Redesigning a nanobody against a sarcosine oxidase gamma subunit

The target was a protein of the sarcosine oxidase gamma subunit family from Alphaproteobacteria.

Target sequence: MAFNSTVETLPEMGRFSLRCKRENTVAMSKALGFELPSSISEIAQSGNRSVLKLGPDEWMLTCPMEERSAIERSFAAIYPDAVHSLTDISSREVSIRISGPEAEELLTTSCPRDLSELKSGRGVRTIFDSVQVILTREDRDQFRLDVWRSFVPHVMGLLTVAVAEFECGL

Starting nanobody, numbered sequentially along the chain: EVQLVESGGGLVQAGGSLRLSCAASGSISIYNIMRWYRQAPGKQRELVASISSDGRTNYVDSVKGRFTISRDNAENTLYLQMNSLKPEDTAVYYCWDLTYDGTLRPYWGQGTQVTVSS

In silico complex, binder last:
Amino acid sequence: MAFNSTVETLPEMGRFSLRCKRENTVAMSKALGFELPSSISEIAQSGNRSVLKLGPDEWMLTCPMEERSAIERSFAAIYPDAVHSLTDISSREVSIRISGPEAEELLTTSCPRDLSELKSGRGVRTIFDSVQVILTREDRDQFRLDVWRSFVPHVMGLLTVAVAEFECGL
Amino acid sequence: EVQLVESGGGLVQAGGSLRLSCAASGSISIYNIMRWYRQAPGKQRELVASISSDGRTNYVDSVKGRFTISRDNAENTLYLQMNSLKPEDTAVYYCWDLTYDGTLRPYWGQGTQVTVSS
Repeated sequence: MAFNSTVETLPEMGRFSLRCKRENTVAMSKALGFELPSSISEIAQSGNRSVLKLGPDEWMLTCPMEERSAIERSFAAIYPDAVHSLTDISSREVSIRISGPEAEELLTTSCPRDLSELKSGRGVRTIFDSVQVILTREDRDQFRLDVWRSFVPHVMGLLTVAVAEFECGL
Repeated sequence: EVQLVESGGGLVQAGGSLRLSCAASGSISIYNIMRWYRQAPGKQRELVASISSDGRTNYVDSVKGRFTISRDNAENTLYLQMNSLKPEDTAVYYCWDLTYDGTLRPYWGQGTQVTVSS
């Protein structure tokens, strides 16, 4: 038994989809309490809050569940002066952590992206088989998949097959 | 936690048949993979057959055409139909289940003895 990696679901956390135009990003940073990342795939963190830039006008915010209301109030306080969309997606998504020496190889069974190019502390929207996911490289051998709840059974099924192939070489 | 209990082993003459069962209980995911392994005296444990939750099967060459793996997902039960048994099939047969219970991990049964006399 040479397989020494783990696949596990993480506890629920607060999640928001933030969208705004470039002209409003300074106001968004002020409402959040720290500077939004300016480069796609970049993650910024302060305290227990984290933000990943997913696209030109899109970020994903994560926080402890108990901080959701404070974030909502801070962003509501600047609307409509700084136009934005903030959507609570906490219940829509599940985080799966994949850790260990086989983690990268396990992910490559269903992810077409060259994971050697994804540096630690960065995240991307990508595809896992046929499912859109957000993939974060948390450390050299530690990854997180953020998956829509309805697709979790499919993603877990694919990961189960991949792990079974490492266990016995079938 | 998952528990696996094998049954159906015993003594049989060469050319005979046996049907093994493995009852799985506990927190079993719908996308698990189940397998039979066997271990003959003085030898390493070896894979016999594998079945996915959607019914796809794989066999080692030495048992192809003689053994059939199947599962009943409603009862969480794994089967191995063993036909045309040979003395070389003598071993302890183990049930194995790779399933998710908050963490994706394999579970083993205690095994059931199959003895094929010549």

Nothing was measured at the bench: all structures and effects on binding were computed predictions.

Trial 1 combined N32Q, S50L and L104F, and ranked far lower than the starting design, which remained the baseline. Binder Leu104, in CDR3, had paired its backbone with that of target Val7 and nestled against target Val7, Thr160 and Val163. The other two positions had no lasting contacts. The variant could not be placed reliably on the target. A phenyl ring may have been too bulky there, but the effects of the replacements could not be separated.

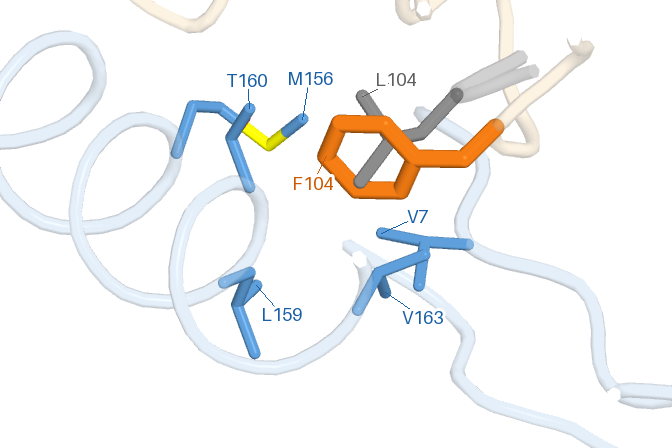
L104F overlaid on the baseline pose near target Val7, Thr160 and Val163, with the old side chain gray, the new one orange and target residues blue. Here and below, any dashes link polar atoms that lie close in one sampled model; the discussion ignores those that don't recur across predictions.

Trial 2, with Y31K, L98Y and Y100E, was predicted to bind much worse. Binder Tyr31 had rested on target Pro153 and Gly157, and binder Leu98 on target Thr160, Val163 and Ala164. Binder Tyr100 had touched target Met156 and hydrogen-bonded to target Thr9. No dependable complex emerged, perhaps because new charges and extra bulk suited this largely nonpolar surface poorly.

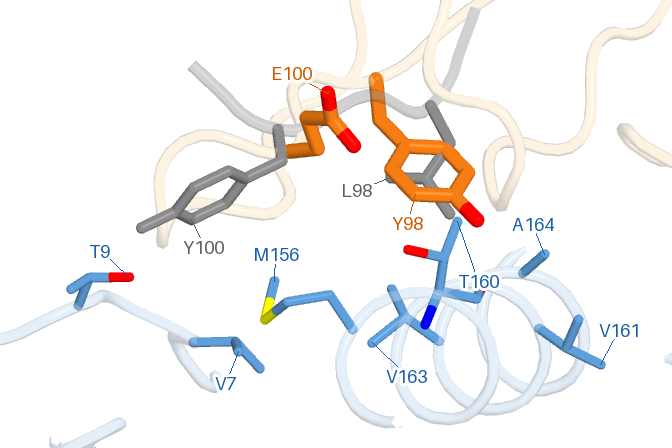
L98Y and Y100E overlaid on the baseline pose, with target Thr9, Met156, Thr160 and Val163.

In trial 3, Y100F alone was predicted to improve binding and entered the baseline. Removing the hydroxyl cost the hydrogen bonds to target Thr9, while the ring lay against both that residue and target Met156. A polar group gives up water when it enters an interface, and these bonds may not have repaid that cost.

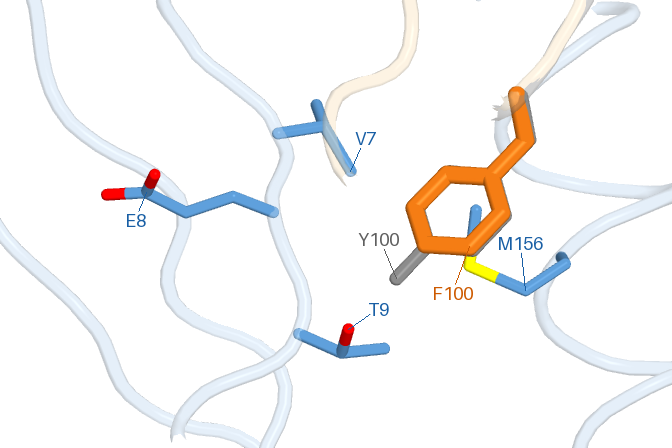
Y100F beside target Thr9 and Met156.

Trial 4 introduced F100Y, D101S and T103V, and ranked lower. Binder Tyr100 regained its hydrogen bonds to target Thr9. Binder position 101 made no persistent contact in either form, and position 103 touched target Glu8 in both. Given trial 3, the restored hydroxyl was the likeliest cause.

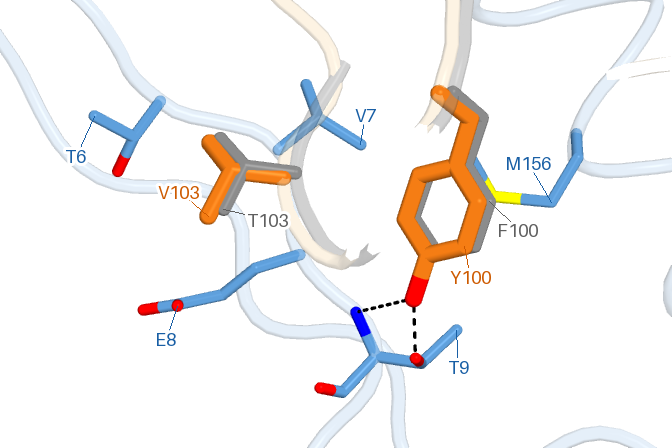
F100Y and T103V with target Glu8, Thr9 and Met156.

Trial 5 paired Y31N with T103V and was predicted to bind better, so both were kept. Where binder Tyr31 had leaned on target Pro153, the smaller Asn31 hydrogen-bonded to that residue's backbone, still touching target Gly157. Binder Val103 stayed against target Glu8, and binder Leu104 gained contact with target Met156. An amide is a natural partner for a backbone carbonyl, though neither replacement could be credited alone.

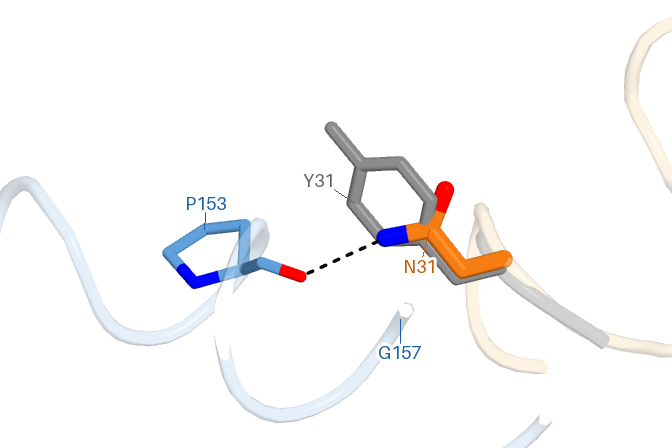
Y31N next to target Pro153 and Gly157.

The replacements of trial 6, N31K, G102L and V103L, were predicted to be strongly deleterious. In the baseline, binder Asn31 bonded to target Pro153, binder Gly102 paired backbones with target Thr9, and binder Val103 met target Glu8. The variant's placement was too uncertain to show new contacts. Trading the short amide for a long, charged lysine was one possible cause.

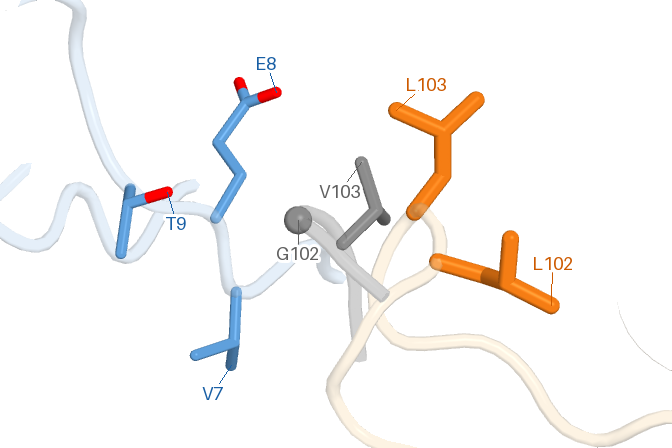
G102L and V103L superimposed on the baseline pose, along target Val7, Glu8 and Thr9.

With I30S, F100W and G102I, trial 7 ranked higher and became the baseline. Binder Trp100 covered target Thr9 and Met156, as phenylalanine had. Binder Ile102 kept the backbone pairing with target Thr9 and added a hydrogen bond from its own backbone to that threonine. Binder position 30 still had no stable contact, and binder Leu104 lost touch with target Met156. The broader ring or the added bond may have helped, as may replacing flexible glycine with a residue that favors an extended backbone.

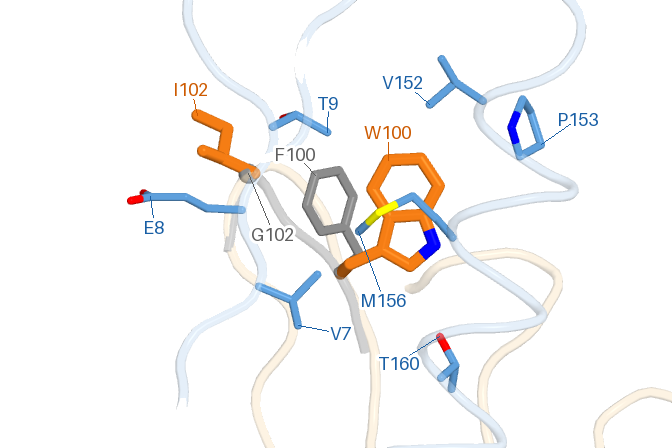
F100W and G102I among target Glu8, Thr9, Pro153 and Met156.

Trial 8 made R35H and W96Y, which were predicted to impair binding severely. Binder Arg35 had touched target Ala164 and hydrogen-bonded to its backbone, while binder Trp96 lay against target Glu167. No trustworthy arrangement was found for the variant. Both new side chains were smaller and may have fallen short of this end of the target helix.

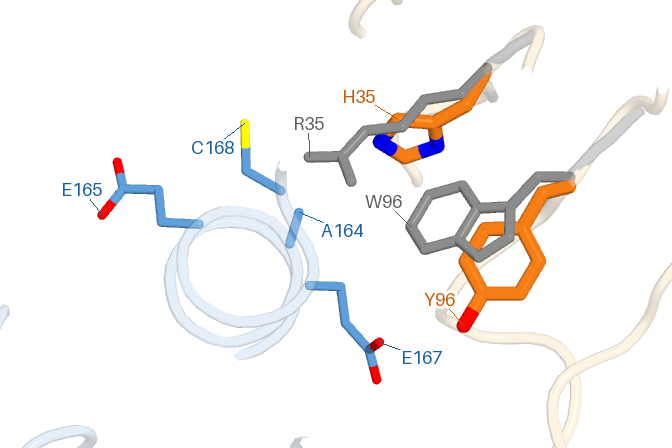
R35H and W96Y overlaid on the baseline pose, near target Ala164 and Glu167.

L98N, the sole replacement in trial 9, ranked far lower. Binder Leu98 had sat against target Thr160, Val163 and Ala164, and with asparagine the binding geometry became uncertain. Asparagine is branched like leucine but shorter and polar, so this patch of methyl groups probably needed a hydrocarbon partner.

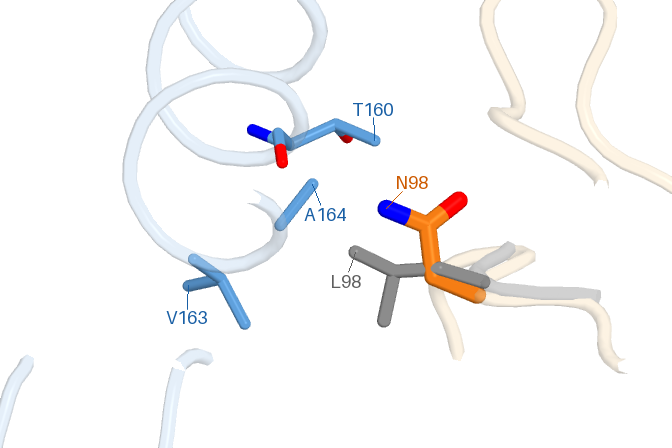
L98N superimposed on the baseline pose, facing target Thr160, Val163 and Ala164.

Trial 10 carried N31Y, R35G and L104I, and was predicted to bind worse. Binder Tyr31 lost the hydrogen bond to target Pro153 while spreading over target Gly157, Thr160 and Val161, and binder Gly35 no longer held target Ala164. Binder Ile104 preserved leucine's contacts and also reached target Met156. Elsewhere, binder Leu47 and Trp96 picked up target Cys168, and binder Trp100 picked up target Pro153. The added contacts apparently did not make up for the lost hydrogen bonds, though no replacement was isolated.

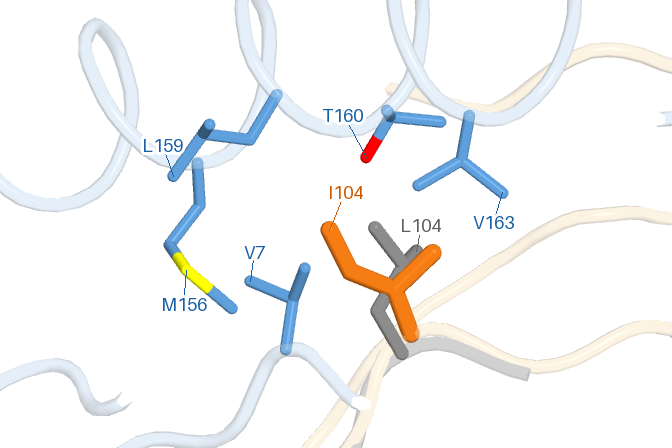
L104I amid target Val7, Met156, Leu159, Thr160 and Val163.

In trial 11, I33T, V103L and L104M were together predicted to be highly deleterious. Binder Ile33 had covered target Thr160 and Val161, and binder Val103 had met target Glu8. Binder Leu104 had lodged between target Val7 on the strand and target Leu159, Thr160 and Val163 on the helix. Without a credible complex, the cause stayed open, although the smaller, more polar threonine and the more flexible methionine were both candidates.

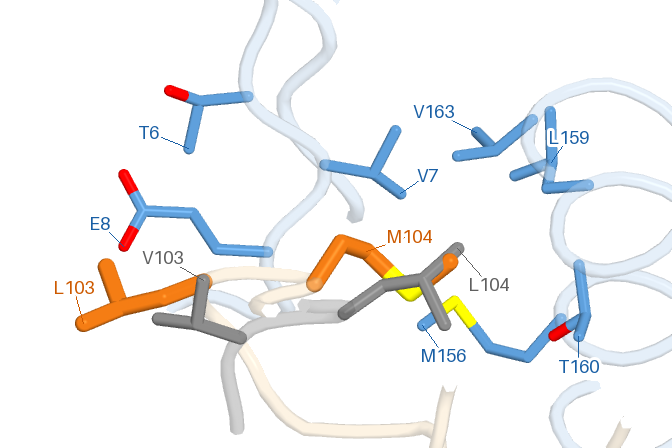
L104M and V103L overlaid on the baseline pose, with target Val7, Glu8, Leu159 and Val163.

Trial 12 tested L104D by itself, and the variant was predicted to bind far worse. It had no well-defined position on the target. Aspartate would have put a charge where leucine had met target Val7, Leu159, Thr160 and Val163, and burying a carboxylate among such mostly nonpolar neighbors was probably too costly.

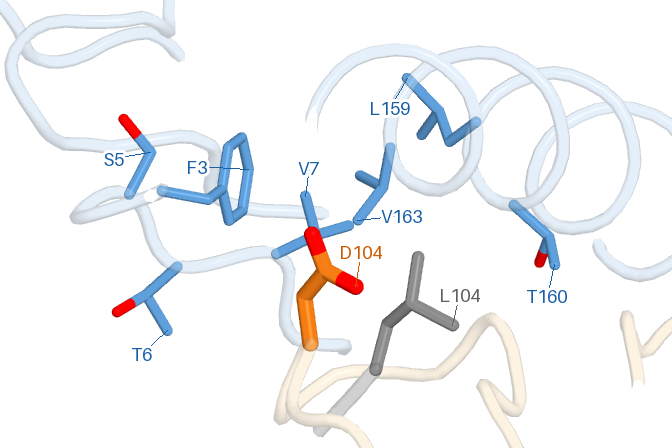
L104D superimposed on the baseline pose, among target Val7, Leu159, Thr160 and Val163.

Trial 13 brought in L98G, I102L and V103I, and ranked much lower. The variant gave no reliable contacts to compare. Glycine removed the entire side chain that had met target Thr160, Val163 and Ala164, a plausible cause in light of trial 9. The milder replacements facing target Thr9 and Glu8 may also have contributed.

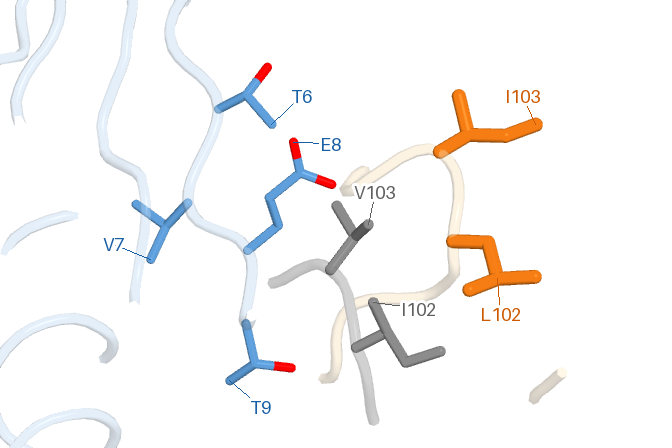
I102L and V103I overlaid on the baseline pose, beside target Val7, Glu8 and Thr9.

For trial 14, L98Q, I102V and V103I were predicted to impair binding greatly. Again the complex was unresolved. Like asparagine, glutamine offered a polar amide to the patch around target Val163 that binder Leu98 had covered. That seemed a likelier problem than the conservative replacements along the target strand.

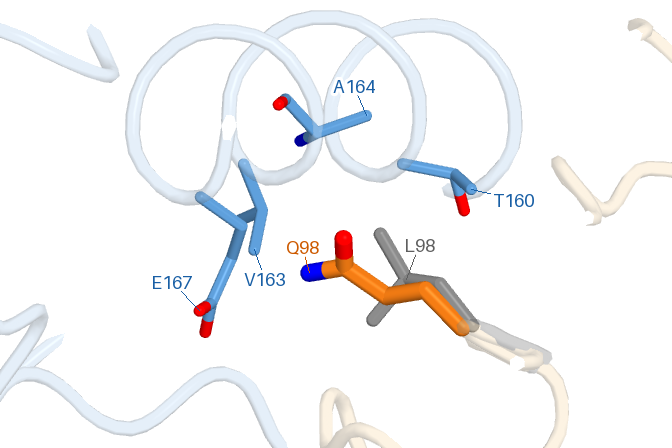
L98Q superimposed on the baseline pose, near target Thr160, Val163 and Ala164.

Trial 15 made only R35H and ranked far lower, with no convincing bound arrangement. Histidine, shorter and usually uncharged, probably could not reproduce the bond from binder Arg35 to the backbone of target Ala164. This replacement was enough to account for trial 8, leaving the effect of W96Y unknown.

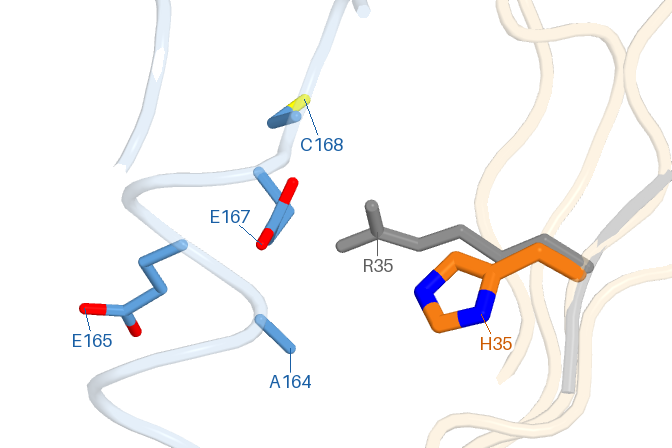
R35H overlaid on the baseline pose, with target Ala164, Glu165, Glu167 and Cys168.

Trial 16 joined L98Y with I102Y and was predicted to bind much worse. Binder Leu98 had fitted against the target helix and binder Ile102 had bonded to target Thr9, but the variant could not be positioned with any certainty. Tyrosine at binder position 98, also present in trial 2, may have crowded the helix, although it was never tested alone.

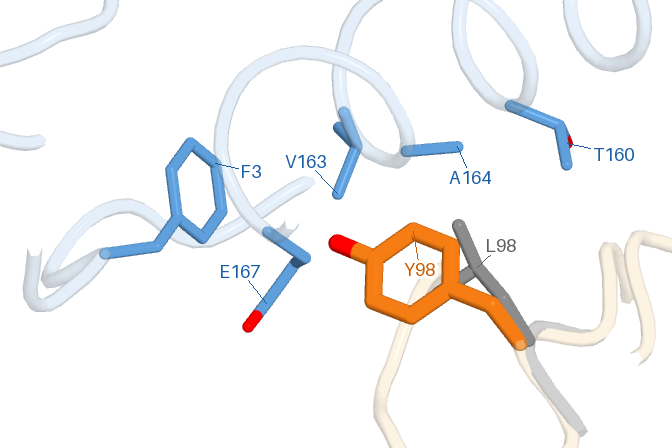
L98Y superimposed on the baseline pose, beside target Thr160, Val163, Ala164 and Glu167.

The best design overall came from trial 7 and carried I30S, Y31N, Y100W, G102I and T103V relative to the start. It ranked far higher than the starting nanobody, and its interface was predicted with confidence.

Final nanobody: EVQLVESGGGLVQAGGSLRLSCAASGSISSNNIMRWYRQAPGKQRELVASISSDGRTNYVDSVKGRFTISRDNAENTLYLQMNSLKPEDTAVYYCWDLTWDIVLRPYWGQGTQVTVSS

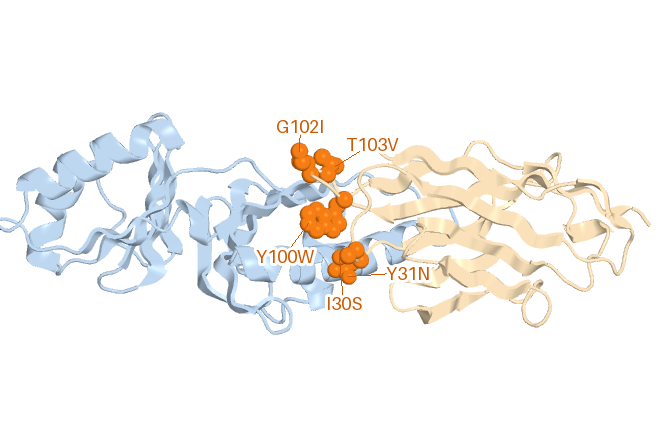
The whole final complex, with the target pale blue, the binder pale orange and side chains that differ from the start as orange spheres.

The predictions favored a binder whose CDR3 paired with the target strand, through backbone bonds from binder positions 102 and 104 to target Thr9 and Val7, while laying nonpolar side chains on the neighboring helix. Binder positions 98 and 104 were best served by leucine, and position 100 by an aromatic ring without a hydroxyl. Binder Ile102 and Val103 suited the pairing segment, though each arrived with other replacements.

In CDR1, the predictions favored side chains able to hydrogen-bond to the target backbone: most clearly binder Arg35 at target Ala164, and probably binder Asn31 at target Pro153. Binder Ile33 and Trp96 completed the interface but were never varied alone. The clearest things to avoid in the binder were a polar residue at 98, a negative charge at 104 and a shorter side chain at 35. Extra contacts or hydrogen bonds did not by themselves ensure better predicted binding.